Mutations in a minibinder against a Pseudonocardiaceae antibiotic biosynthesis monooxygenase

The starting design was a 63-residue minibinder that sat edge to edge with a strand of its target, an antibiotic biosynthesis monooxygenase from Pseudonocardiaceae.

Target sequence: MPHSFGQVQELLKATPCVALERMLLTVTDDKGGTAVVFVAWIEFADRAAAREFKRVEDIHGTGDITPLSGSLLQVRDVPFTALNYDSDLVDGVTVVIAEAENVAGGFTAEYLDDIAAVAVRTPRP

Starting design: RRRYPAGVRDRLILRIVYLNEDTGEEIRQTSIARLIAATPERATYERDWLRGQRLVFSAPALP

The binder's first strand paired through backbone hydrogen bonds with the target strand running from Arg22 to Thr28. Its third and fourth strands covered the target's C-terminal tail and the helix bearing Tyr111, Asp114 and Val118. All structures and outcomes here came from computational prediction, and none was measured in an experiment.

The mutation L12F was predicted to bind more tightly. On the first strand, leucine had rested against target Val27 and Asp29. Phenylalanine kept both and also reached target Tyr111, which may explain the gain. This variant became the parent sequence.

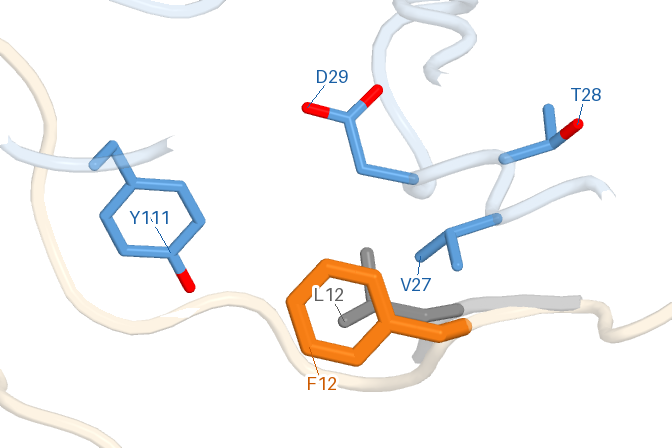
L12F, with the old side chain in gray, the new one in orange, and target Val27, Thr28, Asp29 and Tyr111 in blue. Each close-up shows one of several predicted models, with close polar atoms joined by dashes; the text counts only contacts that most of the models share.

Y18W was predicted to be tolerated without benefit, so it was not kept. Either aromatic residue on the first strand hydrogen bonded to target Glu21 and lay against target Met23 and Pro125.

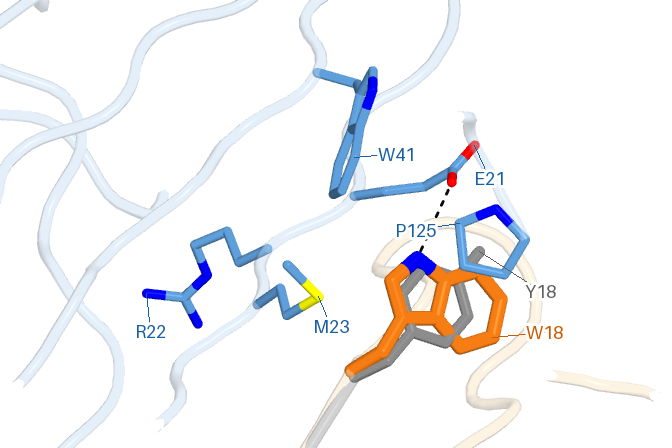
Y18W among target Glu21, Met23, Trp41 and Pro125.

E21D left the expected affinity about the same and was set aside. The shorter acid preserved this loop's salt bridge to target Arg22 and its hydrogen bonds to target His3 and Leu20.

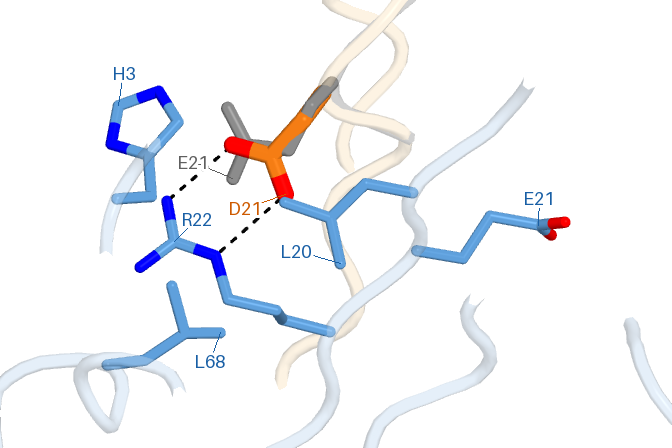
E21D beside target His3, Leu20 and Arg22.

P5L was predicted to be neutral, and the parent sequence stood. Neither proline nor leucine at this loop position made a lasting contact with the target.

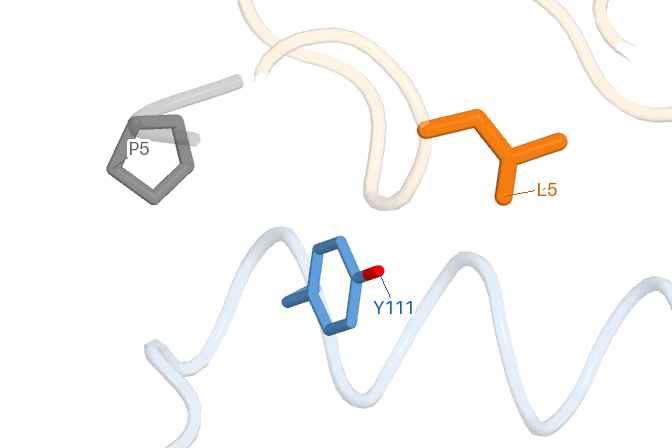
P5L near target Tyr111, with the old binder laid onto the new pose.

R11H+F12G was predicted to be severely damaging and was rejected. Binder Arg11 had only grazed the target, whereas Phe12 had lain against target Val27, Asp29 and Tyr111. The variant could not be placed reliably. Glycine plausibly removed packing and loosened the first strand, though the two mutations were not separated.

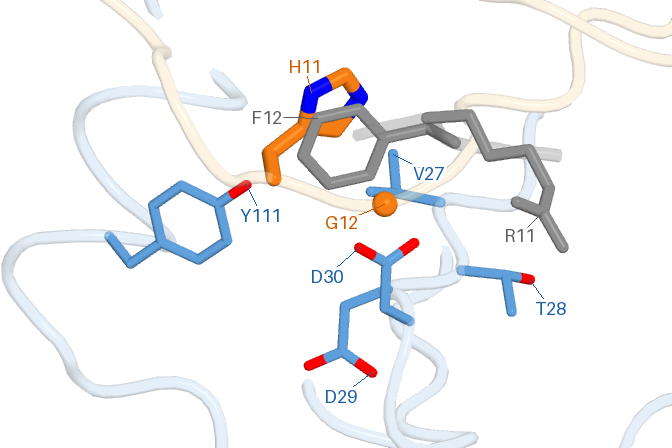
R11H+F12G with target Val27, Asp29, Asp30 and Tyr111.

I16V made little difference to predicted binding and was not retained. Valine, also β-branched and well suited to a strand, still reached target Met23 and Leu25.

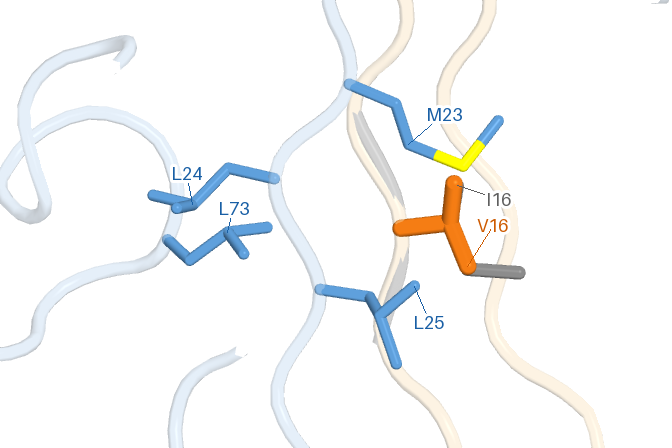
I16V against target Met23 and Leu25.

S58F was expected to leave affinity unchanged and was passed over. On the fourth strand, serine had scarcely reached target Val118, while phenylalanine settled against it to no evident advantage.

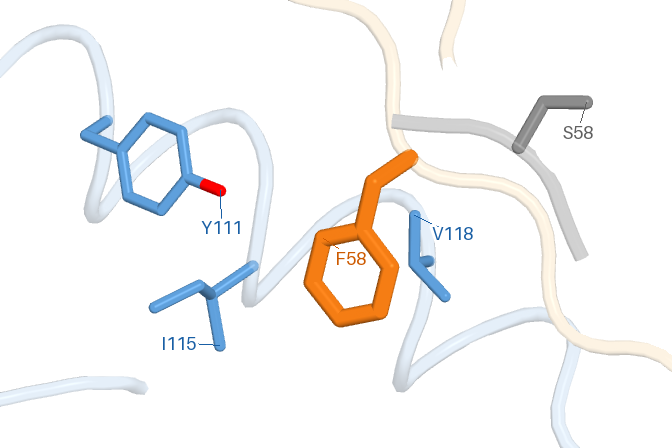
S58F near target Tyr111, Ile115 and Val118.

D22N+A59L was predicted to bind far more tightly and became the parent sequence. In the binder loop, Asn22 kept aspartate's hydrogen bond to the backbone of target Leu20 and added one to that of target Val18, consistent with an amide's ability to donate as well as accept. On the fourth strand, Ala59 had made no steady contact, but leucine reached Tyr111, Asp114, Ile115 and Val118 on the target helix, a largely hydrophobic patch. Either mutation, or both, could have supplied the gain.

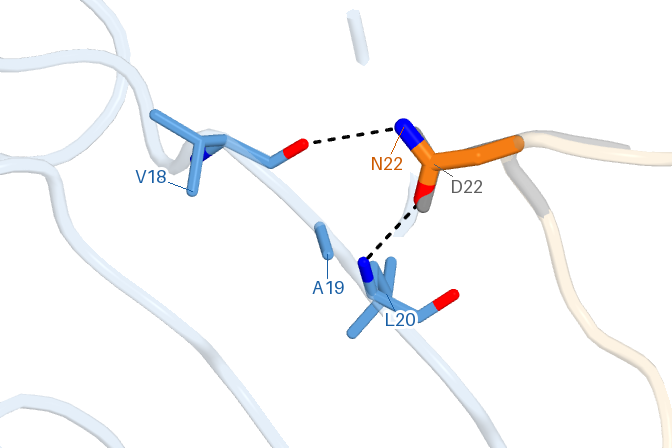
D22N beside target Val18, Ala19 and Leu20.

N20S was predicted to be tolerated but no better, and was dropped. Asparagine at the end of the first strand had leaned on target Glu21, which serine only brushed, suggesting that this contact mattered little.

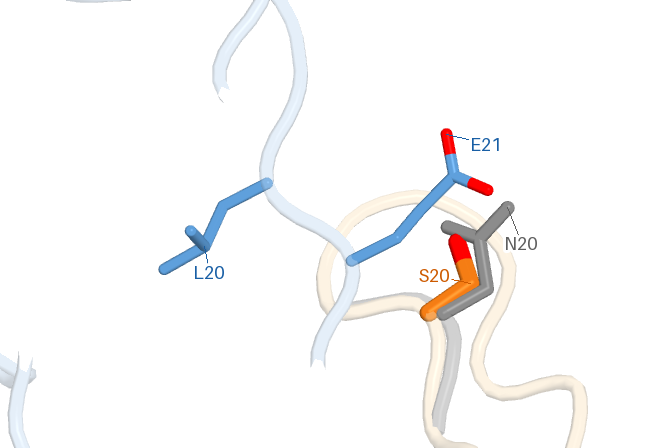
N20S next to target Leu20 and Glu21.

With P63L, predicted affinity held level and the parent sequence stayed. The binder's terminal proline had lacked a stable partner, and leucine found target Phe107 and Tyr111. Binder Arg9 meanwhile lost target Gly106 and Phe107, so one set of contacts may have replaced another.

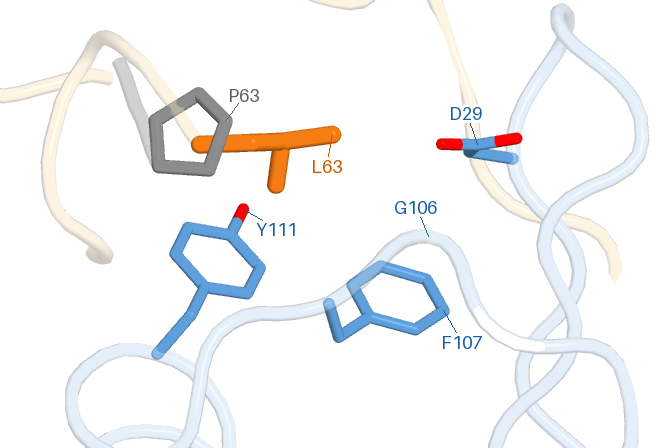
P63L with target Gly106, Phe107 and Tyr111.

R9W was expected to reduce affinity and was rejected. The loop arginine had formed a salt bridge with target Asp29 and a hydrogen bond to the backbone of target Gly106. Tryptophan lost both, although it hydrogen bonded to Asp29 and touched target Phe107 and Tyr111. A positive charge probably suited this acidic target loop better than an aromatic ring.

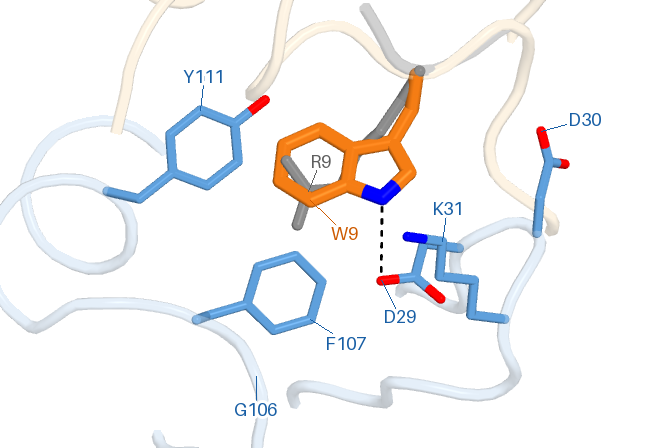
R9W among target Asp29, Asp30, Gly106, Phe107 and Tyr111.

R11Y+L59F was predicted to bind more weakly and was not kept. Binder Tyr11 gained packing and a backbone hydrogen bond with target Asp30, which arginine had hardly touched. Binder Phe59 held target Ile115 and Val118 but lost leucine's contacts with Tyr111 and Asp114. The rigid ring may have fitted the helix less well, though neither mutation was tested alone.

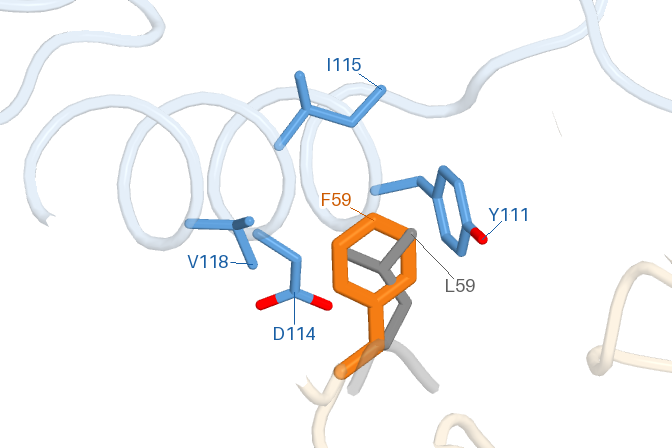
L59F against target Tyr111, Asp114, Ile115 and Val118.

F12W+R51S had no clear effect on predicted binding and was set aside. Tryptophan added target Thr28 and Phe107 to phenylalanine's contacts, while serine gave up the loop arginine's contact with target Pro125. The effects could have cancelled, or both could have been small.

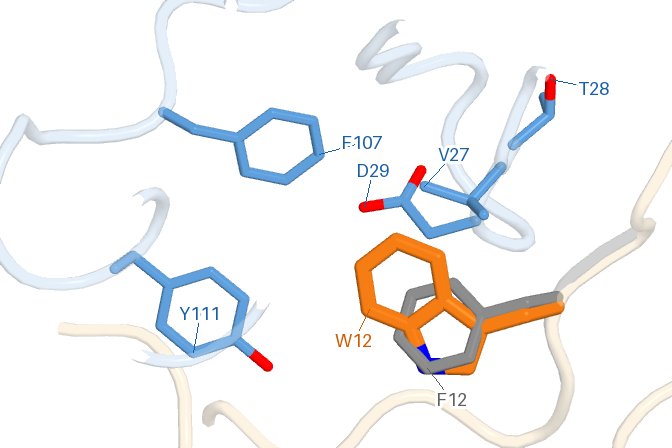
F12W among target Val27, Thr28, Asp29, Phe107 and Tyr111.

L59P was expected to reduce affinity sharply, so leucine stayed. Of leucine's partners on the target helix, proline retained only Tyr111. Proline also lacks a backbone amide hydrogen, so it may have distorted the fourth strand as well as uncovering the patch.

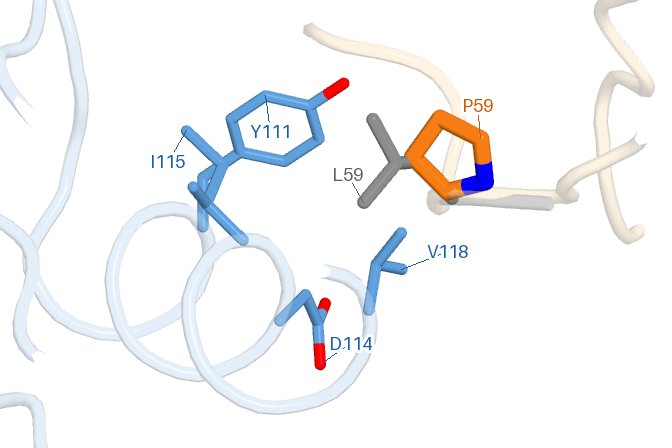
L59P beside target Tyr111, Asp114, Ile115 and Val118.

I13T was predicted to be neutral and was not adopted. This first-strand residue held target Thr28 through a backbone hydrogen bond, which threonine also made.

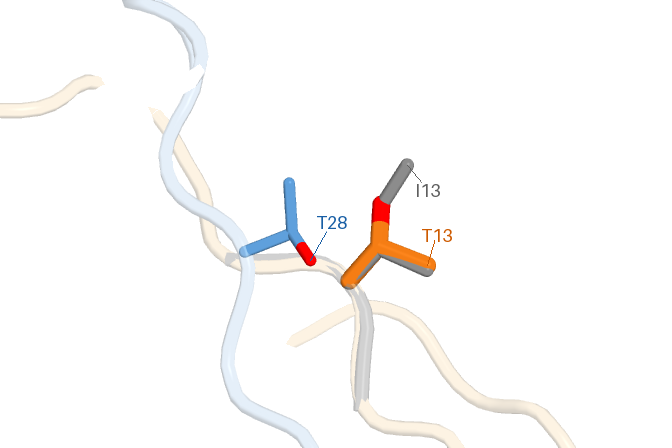
I13T opposite target Thr28.

F12L was expected to enhance affinity greatly, and it became the parent sequence. The restored leucine kept target Val27 and Asp29 and let go of Tyr111. Elsewhere, binder Arg42 gained a salt bridge to target Asp114, and binder Leu14 and Trp49 met target Leu25 and Pro123, respectively. With binder Leu59 now covering Tyr111, the ring that had helped earlier may have become redundant, but the contacts did not fully explain so large a reversal.

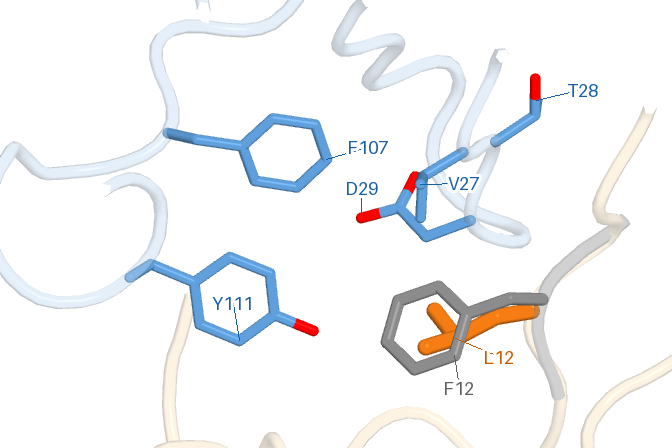
F12L with target Val27, Asp29, Phe107 and Tyr111.

R51M left predicted affinity essentially unchanged and was not retained. Arginine had hydrogen bonded to the backbone of target Arg124 and Pro125, whereas methionine made no persistent contact. Those bonds at the tip of the target's tail apparently contributed little.

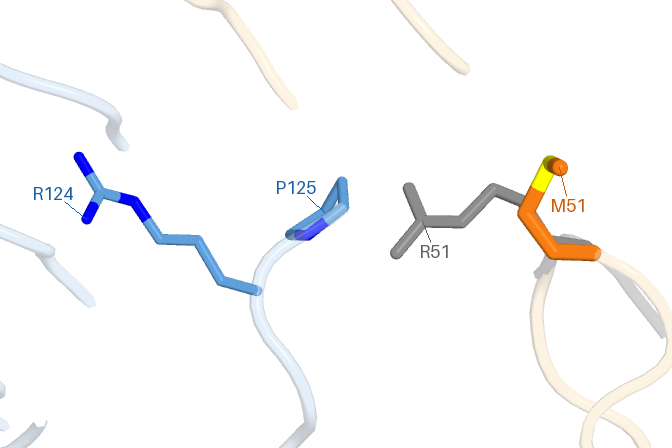
R51M near target Arg124 and Pro125.

L55V was predicted to be damaging and was rejected. Both side chains on the fourth strand touched target Pro123, but the shorter valine may have fitted less snugly. Binder Leu14 also lost target Leu25, and binder Arg51 lost its hydrogen bond to target Pro125.

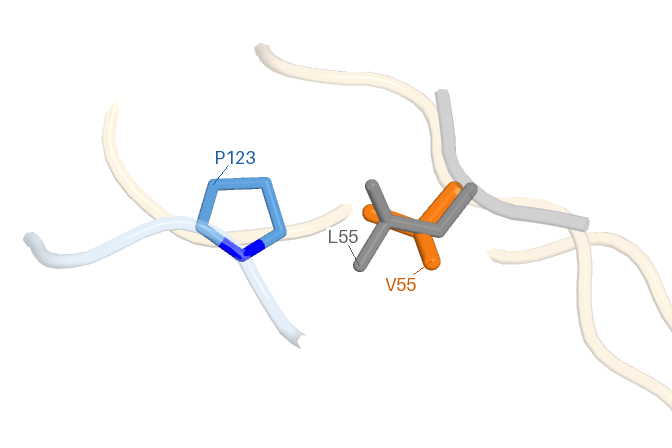
L55V against target Pro123.

I13T, made this time in the parent sequence carrying Leu12, was again predicted to be tolerated without gain and was left out. The backbone bond to target Thr28 persisted with either side chain.

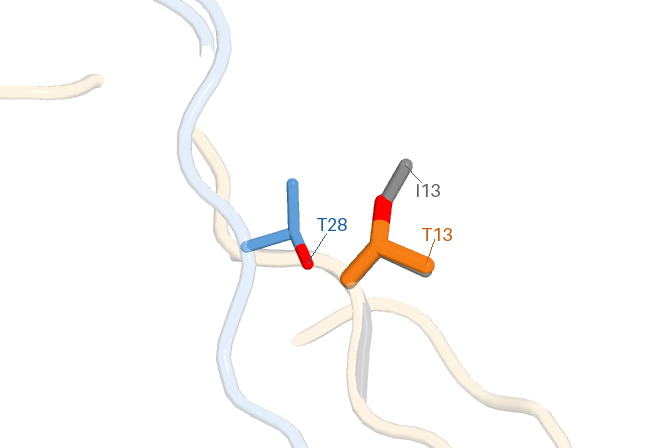
I13T beside target Thr28.

The best design overall was the variant produced by F12L. It differed from the start only by D22N+A59L and was predicted to bind far more tightly, with a confidently modelled interface.

Final design: RRRYPAGVRDRLILRIVYLNENTGEEIRQTSIARLIAATPERATYERDWLRGQRLVFSLPALP

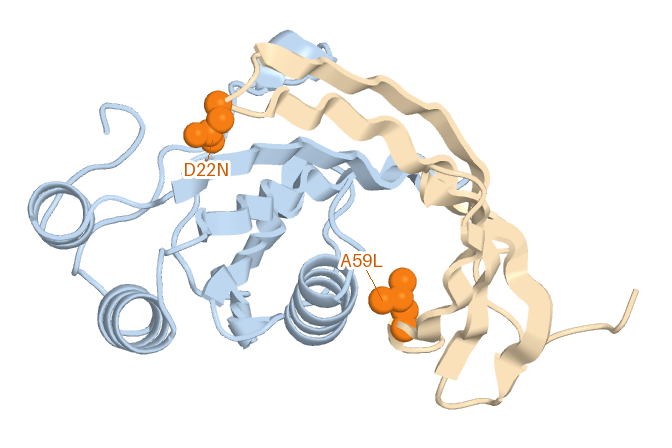
The whole final complex, with the target in pale blue, the binder in pale orange, and the side chains changed by D22N+A59L as orange spheres.

Taken together, the predictions favored a binder whose first strand paired with the target's strand edge and laid hydrophobic side chains at positions 12, 14 and 16 over target Val27, Leu25 and Met23. They favored binder Leu59 against the target helix together with Asn22 beside the backbone of target Val18 and Leu20, a positive Arg9 at target Asp29, and Leu55 on target Pro123. The preferred residue at binder position 12 depended on context: phenylalanine before D22N+A59L, leucine after it. Conservative changes at binder positions 13, 16, 18, 20 and 21 were tolerated, and extra hydrophobic contact at 58 or 63 brought no predicted benefit. The predictions argued against proline at 59, tryptophan at 9 and valine at 55 and, on the weaker evidence of paired mutations, against glycine at 12 and phenylalanine at 59.